Designing a minibinder against a CheW-like protein

The target is a CheW-like domain-containing protein from unclassified Bacteroidota.

Target sequence: MITEEVLQTPNSYLTFQLNNERFAIHVSKLLNIIELIPVTQVPKSPDFIKGVINLRGSILAVIELKMKLNLEASNYTKESCIVVLQVLVEGEPTDVGVIVDSVHDVIEIDEKEIQPPLNVGVKFKSEFVKGVFKFKDRFIMILDIDKIFSDKLLELY

Starting binder: MSLSEFFGKIGPVYEFIFRFNAKPTEKNRKEFKKLLRNVYDSLDDDEDDKEDKEFIETLLKMLN

In silico complex, binder last:
């Protein structure tokens, strides 16, 4: 059952939107995309921890990616989604959900065309952006998803 | 500082959520339920603990 689709994933990125900015994550981190369902708030949690959901018998921590990236909050819409990722938390592969405003296409990005974020005048600056790719006259910010969910996820600043 | 140290009595609950996300086995589900019941029983009925109790009750429902 391993097909040409698997062979085409090495440079495939899921694109998505947060506010007026486009981001991308390599599809190797992607487990699932689900509709935004009610999230159970964790008492006394920082605002980047949205809460938890029940996902087919698992309890999935859900992160408000905008807050983690210091972006402006906005209301959810019917296009809002939870993107389920597998990331390293304290060295262990761990499933987490992140809320995004909308999911867009999976695109192929040639690594040679990824530019350092400081060279292209991107207004958004974050230690979690590892590169920028120009696509159809817009910039897409490539996230370093493992860095987003490193030890700093467990620091409560 | 660990989540246990930051959140007090329910800190171990928060840490176990991430362990369960990493390895959602039936063994870990049973351990999680046991932890939830033990922490629940350690909480008082004051207002600060009421939210923590409600959260634990919700988690127990999710695990059933």
């Amino acid at each position: 059952m391993i097909t040409e689709e698997v062979l085409q994933t090495p440079n495939s990125y899921l694109t998505f939107q947060l506010n007026n900015e486009r981001f991308a994550i390599h599809v190797s981190k992607l487990l699932n995309i689900i509709e935004l369902i009610p999230v159970t708030q964790v008492p006394k949690s920082p605002d980047f921890i949205k809460g938890v959901i029940n996902l087919r018998g698992s309890i999935l921590a859900v992160i408000e990616l905008k807050m983690k990236l210091n972006l402006e909050a906005s209301n959810y819409t019917k296009e809002s989604c939870i993107v389920v990722l597998q990331v390293l938390v304290e060295g262990e592969p761990t499933d987490v959900g992140v809320i995004v405003d909308s999911v867009h296409d999976v695109i192929e990005i040639d690594e040679k065309e990824i530019q350092p974020p400081l060279n292209v005048g991107v207004k958004f600056k974050s230690e979690f952006v590892k590169g920028v790719f120009k696509f159809k006259d817009r910039f897409i910010m490539i996230l370093d998803i493992d860095k987003i969910f490193s030890d700093k996820l467990l620091e409560l600043y | 500082m660990s989540l246990s140290e930051f959140f007090g009595k329910i800190g171990p609950v928060y840490e176990f959520i991430f362990r369960f996300n990493a390895k959602p086995t039936e063994k870990n589900r049973k351990e999680f339920k046991k932890l939830l019941r033990n922490v629940y029983d350690s909480l008082d009925d004051d207002e600060d603990d009421k939210e923590d109790k409600e959260f634990i009750e919700t988690l127990l429902k999710m695990l059933n």

All structures and effects on binding described here are computed predictions, not laboratory measurements.

The binder's D52, in helix 4, forms a salt bridge with target K44. Would the D52E candidate bind more weakly or more strongly than the reference, the best design so far (here the starting binder)? Prediction: more strongly, and it becomes the reference. E52 keeps the salt bridge and also rests against target P43. Its extra methylene probably lets it cover the proline while still reaching the lysine.

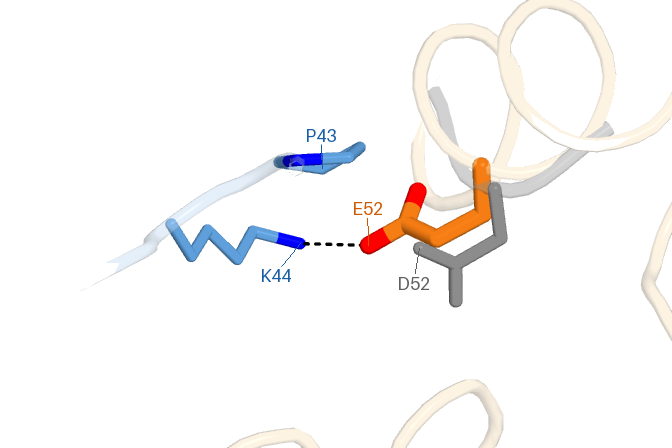
D52E beside target P43 and K44, with the old side chain gray, the new one orange and target residues blue. Each close-up shows one of several predicted models, with close polar atoms joined by dashes; a bond that most other predictions lack is treated as absent in the text.

Also in helix 4, binder F55 lies against target T40, V42 and P43. How does F55N alter the interaction? Prediction: it is greatly diminished. The candidate has no reliable modelled position on the target. A small polar amide is probably a poor substitute for a broad ring on this largely nonpolar patch.

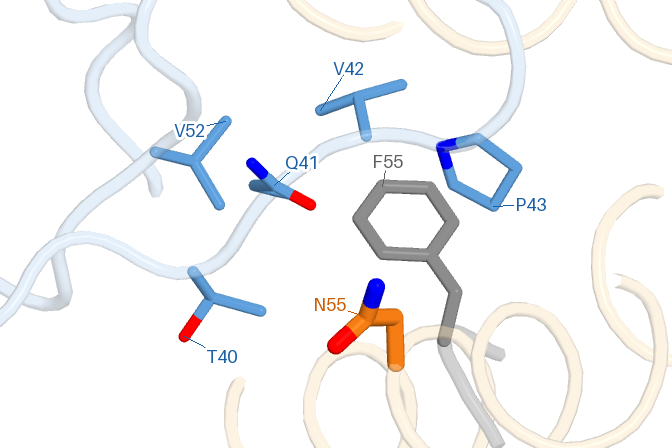
F55N with target T40, V42, P43 and V52.

The binder's loop residue I10 touches target P43. Will the target be held less tightly after I10W? Prediction: yes, less tightly. W10 finds no lasting contact, and binder F7 loses target V42 and S45. The bulky indole may fit badly here and disturb its neighbor.

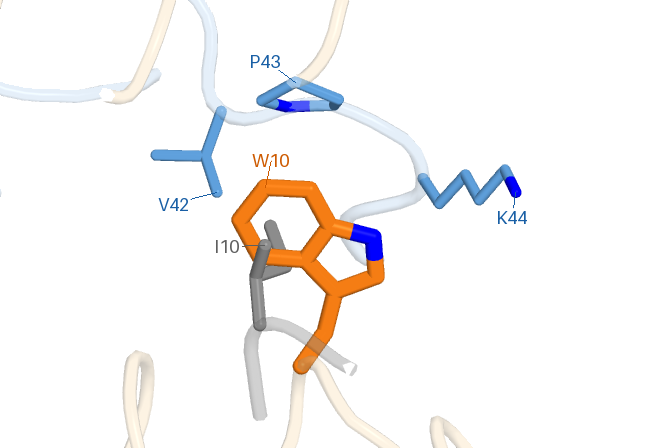
I10W with target V42, P43 and K44.

Binder L59, in helix 4, meets the target's I59, a strand residue. Does L59K make the binder less sticky? Prediction: yes, far less sticky. No dependable bound arrangement emerges. The likely cost is putting a charge where two hydrocarbon side chains met.

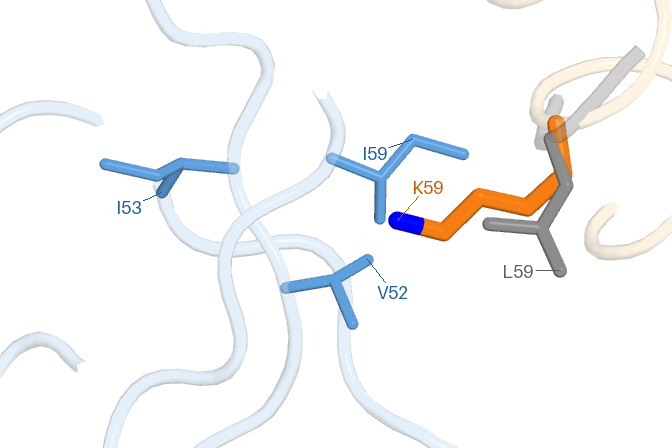
L59K, overlaid on the earlier design's pose, with target V52, I53 and I59.

From helix 2, binder I17 also touches target I59. Would I17Y bind more weakly than the reference, or more strongly? Prediction: much more weakly. The model cannot place this candidate on the target with confidence. A space suited to compact isoleucine may have no room for a long ring with a polar tip.

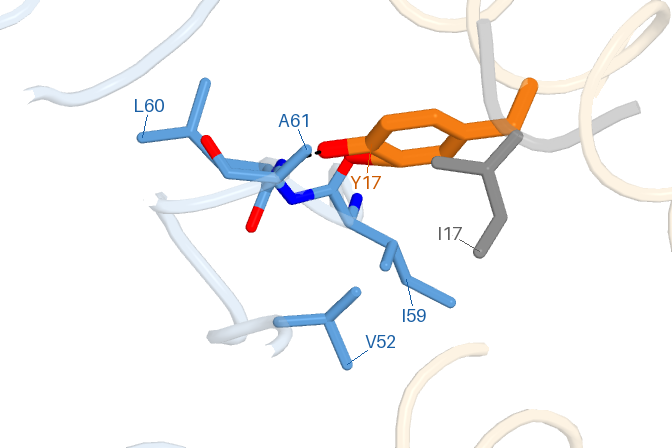
I17Y with target V52, I59, L60 and A61.

In helix 1, binder F6 sits against target S45, P46 and L156. What does F6Y do to the interaction? Prediction: it enhances it, and this candidate becomes the reference. Y6 retains those contacts and adds a hydrogen bond to the backbone of target K44. The gain probably comes from the hydroxyl, which finds a polar partner while the ring goes on doing its old job.

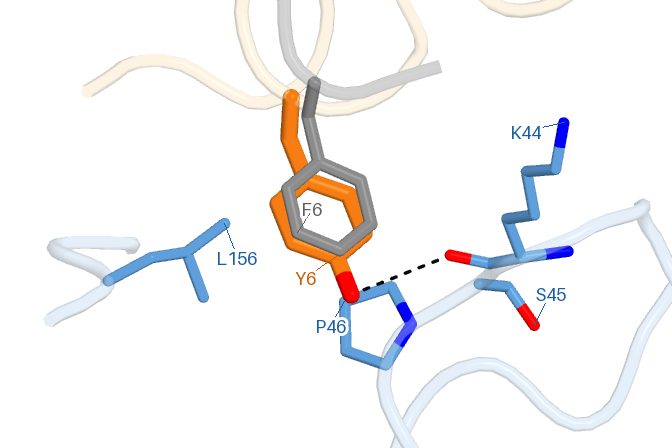
F6Y with target K44, S45, P46 and L156.

Binder K61, in helix 4, has no consistent contact with the target. Does K61E loosen the binder's grip? Prediction: no, it holds about equally tightly, and the reference stays. E61 makes no regular contact either, which probably explains why even a charge reversal matters so little.

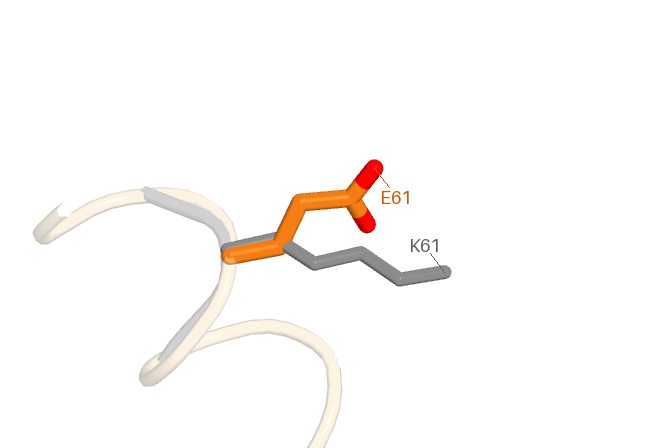
K61E, with no target residue near enough to be drawn.

Binder E52 currently touches target P43 and pairs with target K44. Is the binder less sticky with E52L? Prediction: yes, much less. L52 holds neither partner. Contacts around helix 1 also shift, with binder Y6 gaining a hydrogen bond to the backbone of target P43 but losing target L156. Since aspartate and glutamate both form the salt bridge, the missing negative charge is the likely cause.

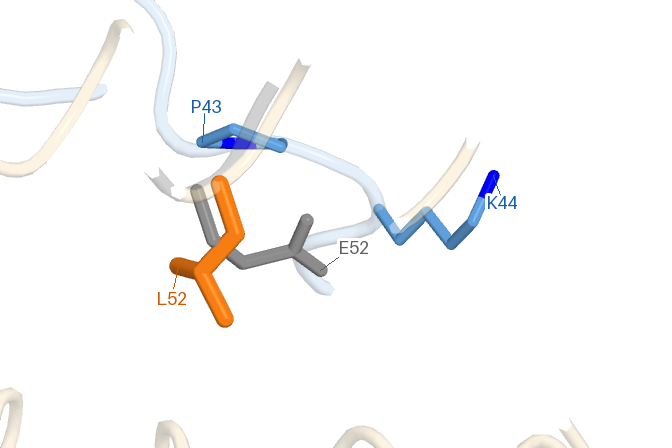
E52L with target P43 and K44.

Near the end of helix 4, binder M62 spans target V52, I53, N54 and I59. Would M62V give weaker or stronger binding? Prediction: weaker. V62 reaches only target N54 and I59. The short, branched side chain seems unable to stretch along the strand as methionine does, and valine is also less suited to a helix.

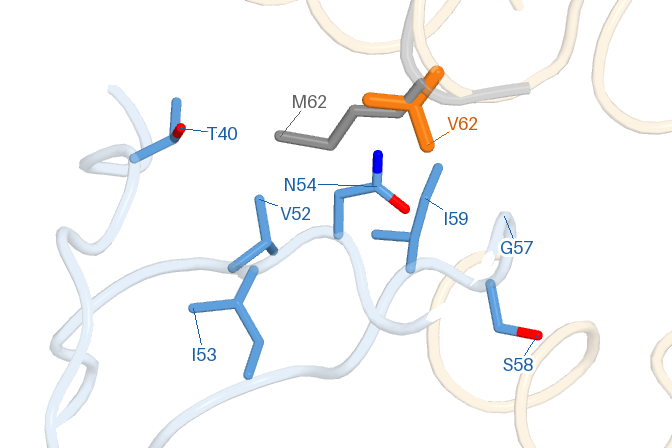
M62V with target V52, I53, N54 and I59.

Binder F18, in helix 2, covers target A61. How does F18G affect the interaction? Prediction: it is sharply diminished. G18 only grazes target T94, binder N21 loses its hydrogen bond to the backbone of target D95, and binder L3 leaves target L154. Removing the ring probably uncovers nonpolar surface, and glycine may loosen the helix too.

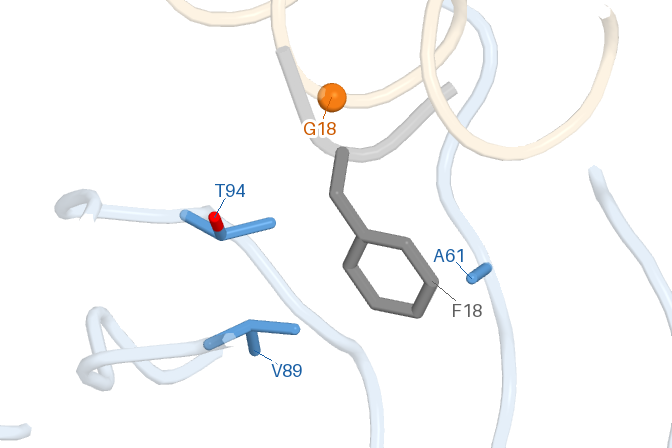
F18G with target A61, V89 and T94.

Binder F55 still rests on target T40, V42 and P43. Will the target be bound less tightly after F55L? Prediction: yes, far less tightly. Of those partners, L55 keeps only P43. Contacts appear elsewhere, such as binder F32 with target I59, while others vanish, including binder I10 with target P43. Leucine is nonpolar, so hydrophobicity alone appears insufficient here.

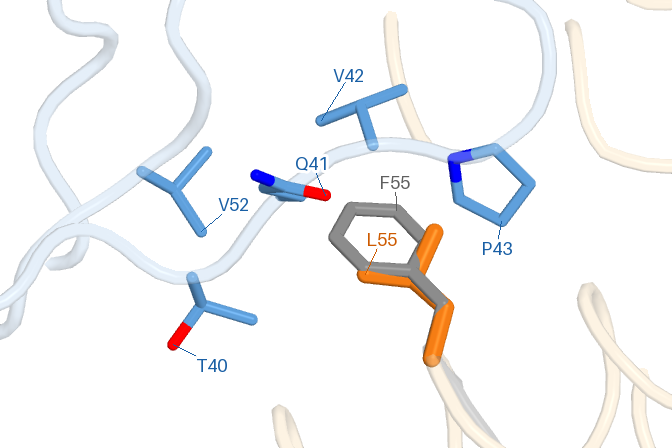
F55L with target T40, V42, P43 and V52.

Another change at that site, F55M, puts a flexible, sulfur-containing chain in place of the ring against target T40, V42 and P43. Does the binder become less sticky? Prediction: yes, by a wide margin. Its placement on the target becomes uncertain. Taken together, asparagine, leucine and methionine suggest that this patch needs the size and flat shape of phenylalanine.

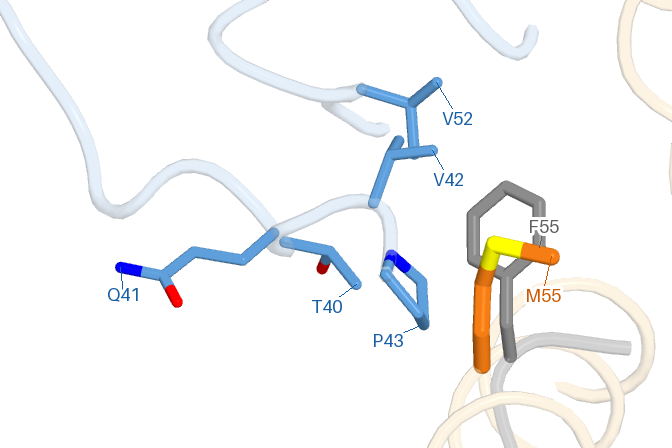
F55M with target T40, V42, P43 and V52.

Binder Y14, in helix 2, contacts target V42 and I49. Would Y14M bind more weakly than the reference, or more strongly? Prediction: more strongly, making it the new reference. M14 keeps only target V42, but binder I17 now reaches target A61, and binder F18 reaches target I49 and I63. Meanwhile, binder N21 loses its bond to target D95, and binder M62 leaves target V52 and I53. A slimmer side chain may let helix 2 settle differently, though these mixed shifts do not clearly explain the gain.

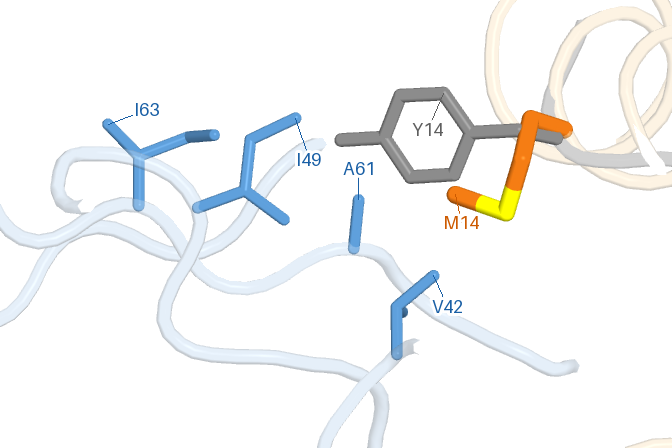
Y14M with target V42, I49, A61 and I63.

In this reference, binder N21 of helix 2 hydrogen-bonds to the backbone of target I59. How does N21A alter the interaction? Prediction: it is enhanced, and the change is carried forward. A21 merely brushes target I59, L60, T94 and D95. Binder F20 now lies against target S58 and I59, while binder I17 and F18 give up their recently gained contacts. Alanine favors helices and may relieve crowding, and the amide's hydrogen bond may not have repaid the cost of shedding water.

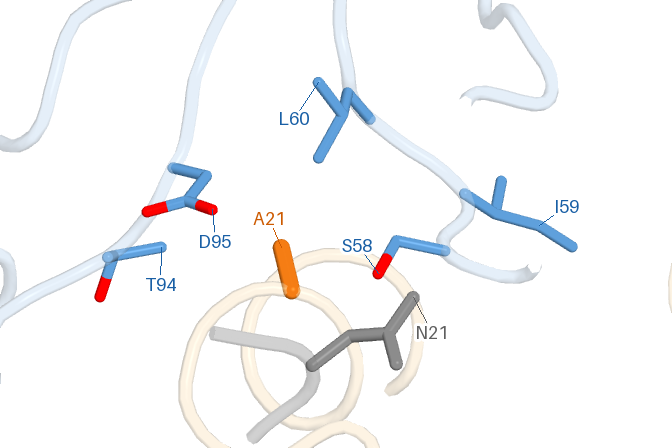
N21A with target S58, I59, L60, T94 and D95.

Binder F7, in helix 1, nestles among target V42, S45, P46 and I49. Is the target held less tightly after F7Y? Prediction: no, about as tightly, so the reference is unchanged. Y7 forms a hydrogen bond with target S45 and keeps V42 and I49, but loses P46. The gain and loss may roughly cancel.

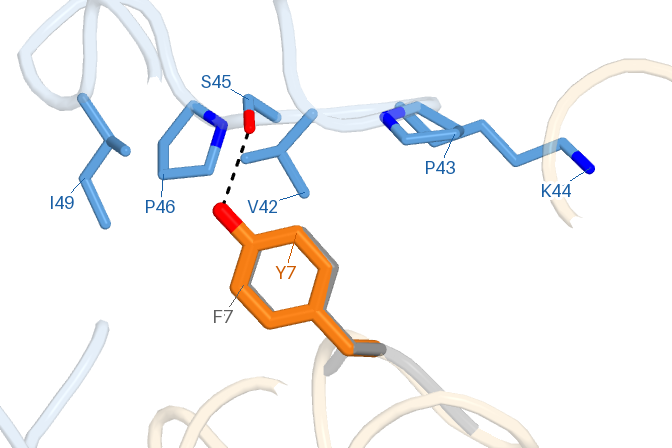
F7Y with target V42, S45, P46 and I49.

Binder E15, in helix 2, makes no lasting contact with the target. Does E15K leave the binder less sticky? Prediction: yes, less sticky, and the change is not kept. K15 just skims target Y157. Binder F7 gains contact with target K44, but binder Y6 loses its hydrogen bond to that residue's backbone. This loss may contribute, although the contacts do not show how the charge reversal would cause it.

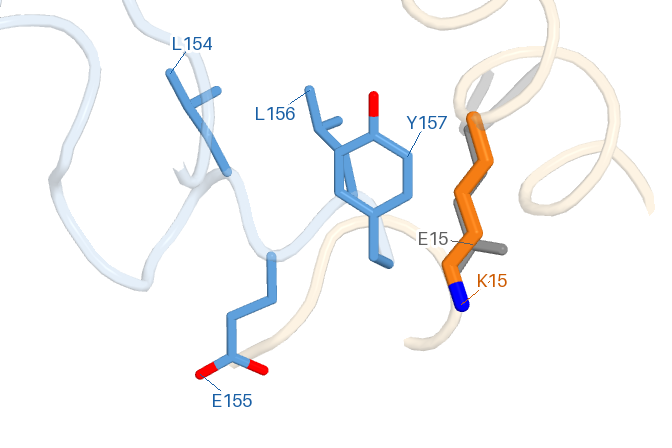
E15K with target L154, E155, L156 and Y157.

The best design overall combines D52E, F6Y, Y14M and N21A. It is predicted to bind far better than the starting binder, with a confidently modelled interface.

Final binder: MSLSEYFGKIGPVMEFIFRFAAKPTEKNRKEFKKLLRNVYDSLDDDEDDKEEKEFIETLLKMLN

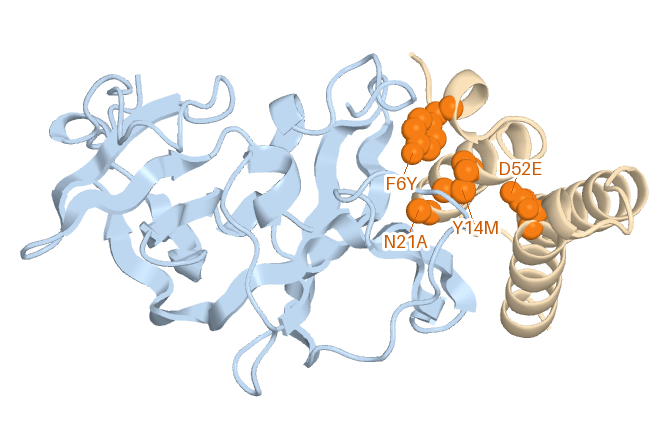
The final complex, with the target pale blue, the binder pale orange and the side chains that differ from the start as orange spheres.

For this target, the predictions favor a mostly nonpolar binder face with a few well-placed polar groups. At the target loop from T40 to P46, they favor phenylalanine at binder position 55, an acid at 52 to pair with target K44 (glutamate over aspartate), and tyrosine at 6 to reach the backbone of that same lysine. Binder position 7 accepts phenylalanine or tyrosine, while 10 does better with isoleucine than tryptophan, and 14 with methionine than tyrosine.

On the target strands around V52, I59 and A61, the predictions favor aliphatic binder residues I17 and L59, the long reach of M62, the ring of F18 and a small alanine at 21. They argue against trading the ring at 55 for a smaller or more flexible side chain, removing the acid at 52, placing lysine at 59 or tyrosine at 17, and shortening 18 or 62. Binder positions without steady contacts still need checking, since a charge reversal is computed to be harmless at 61 but costly at 15.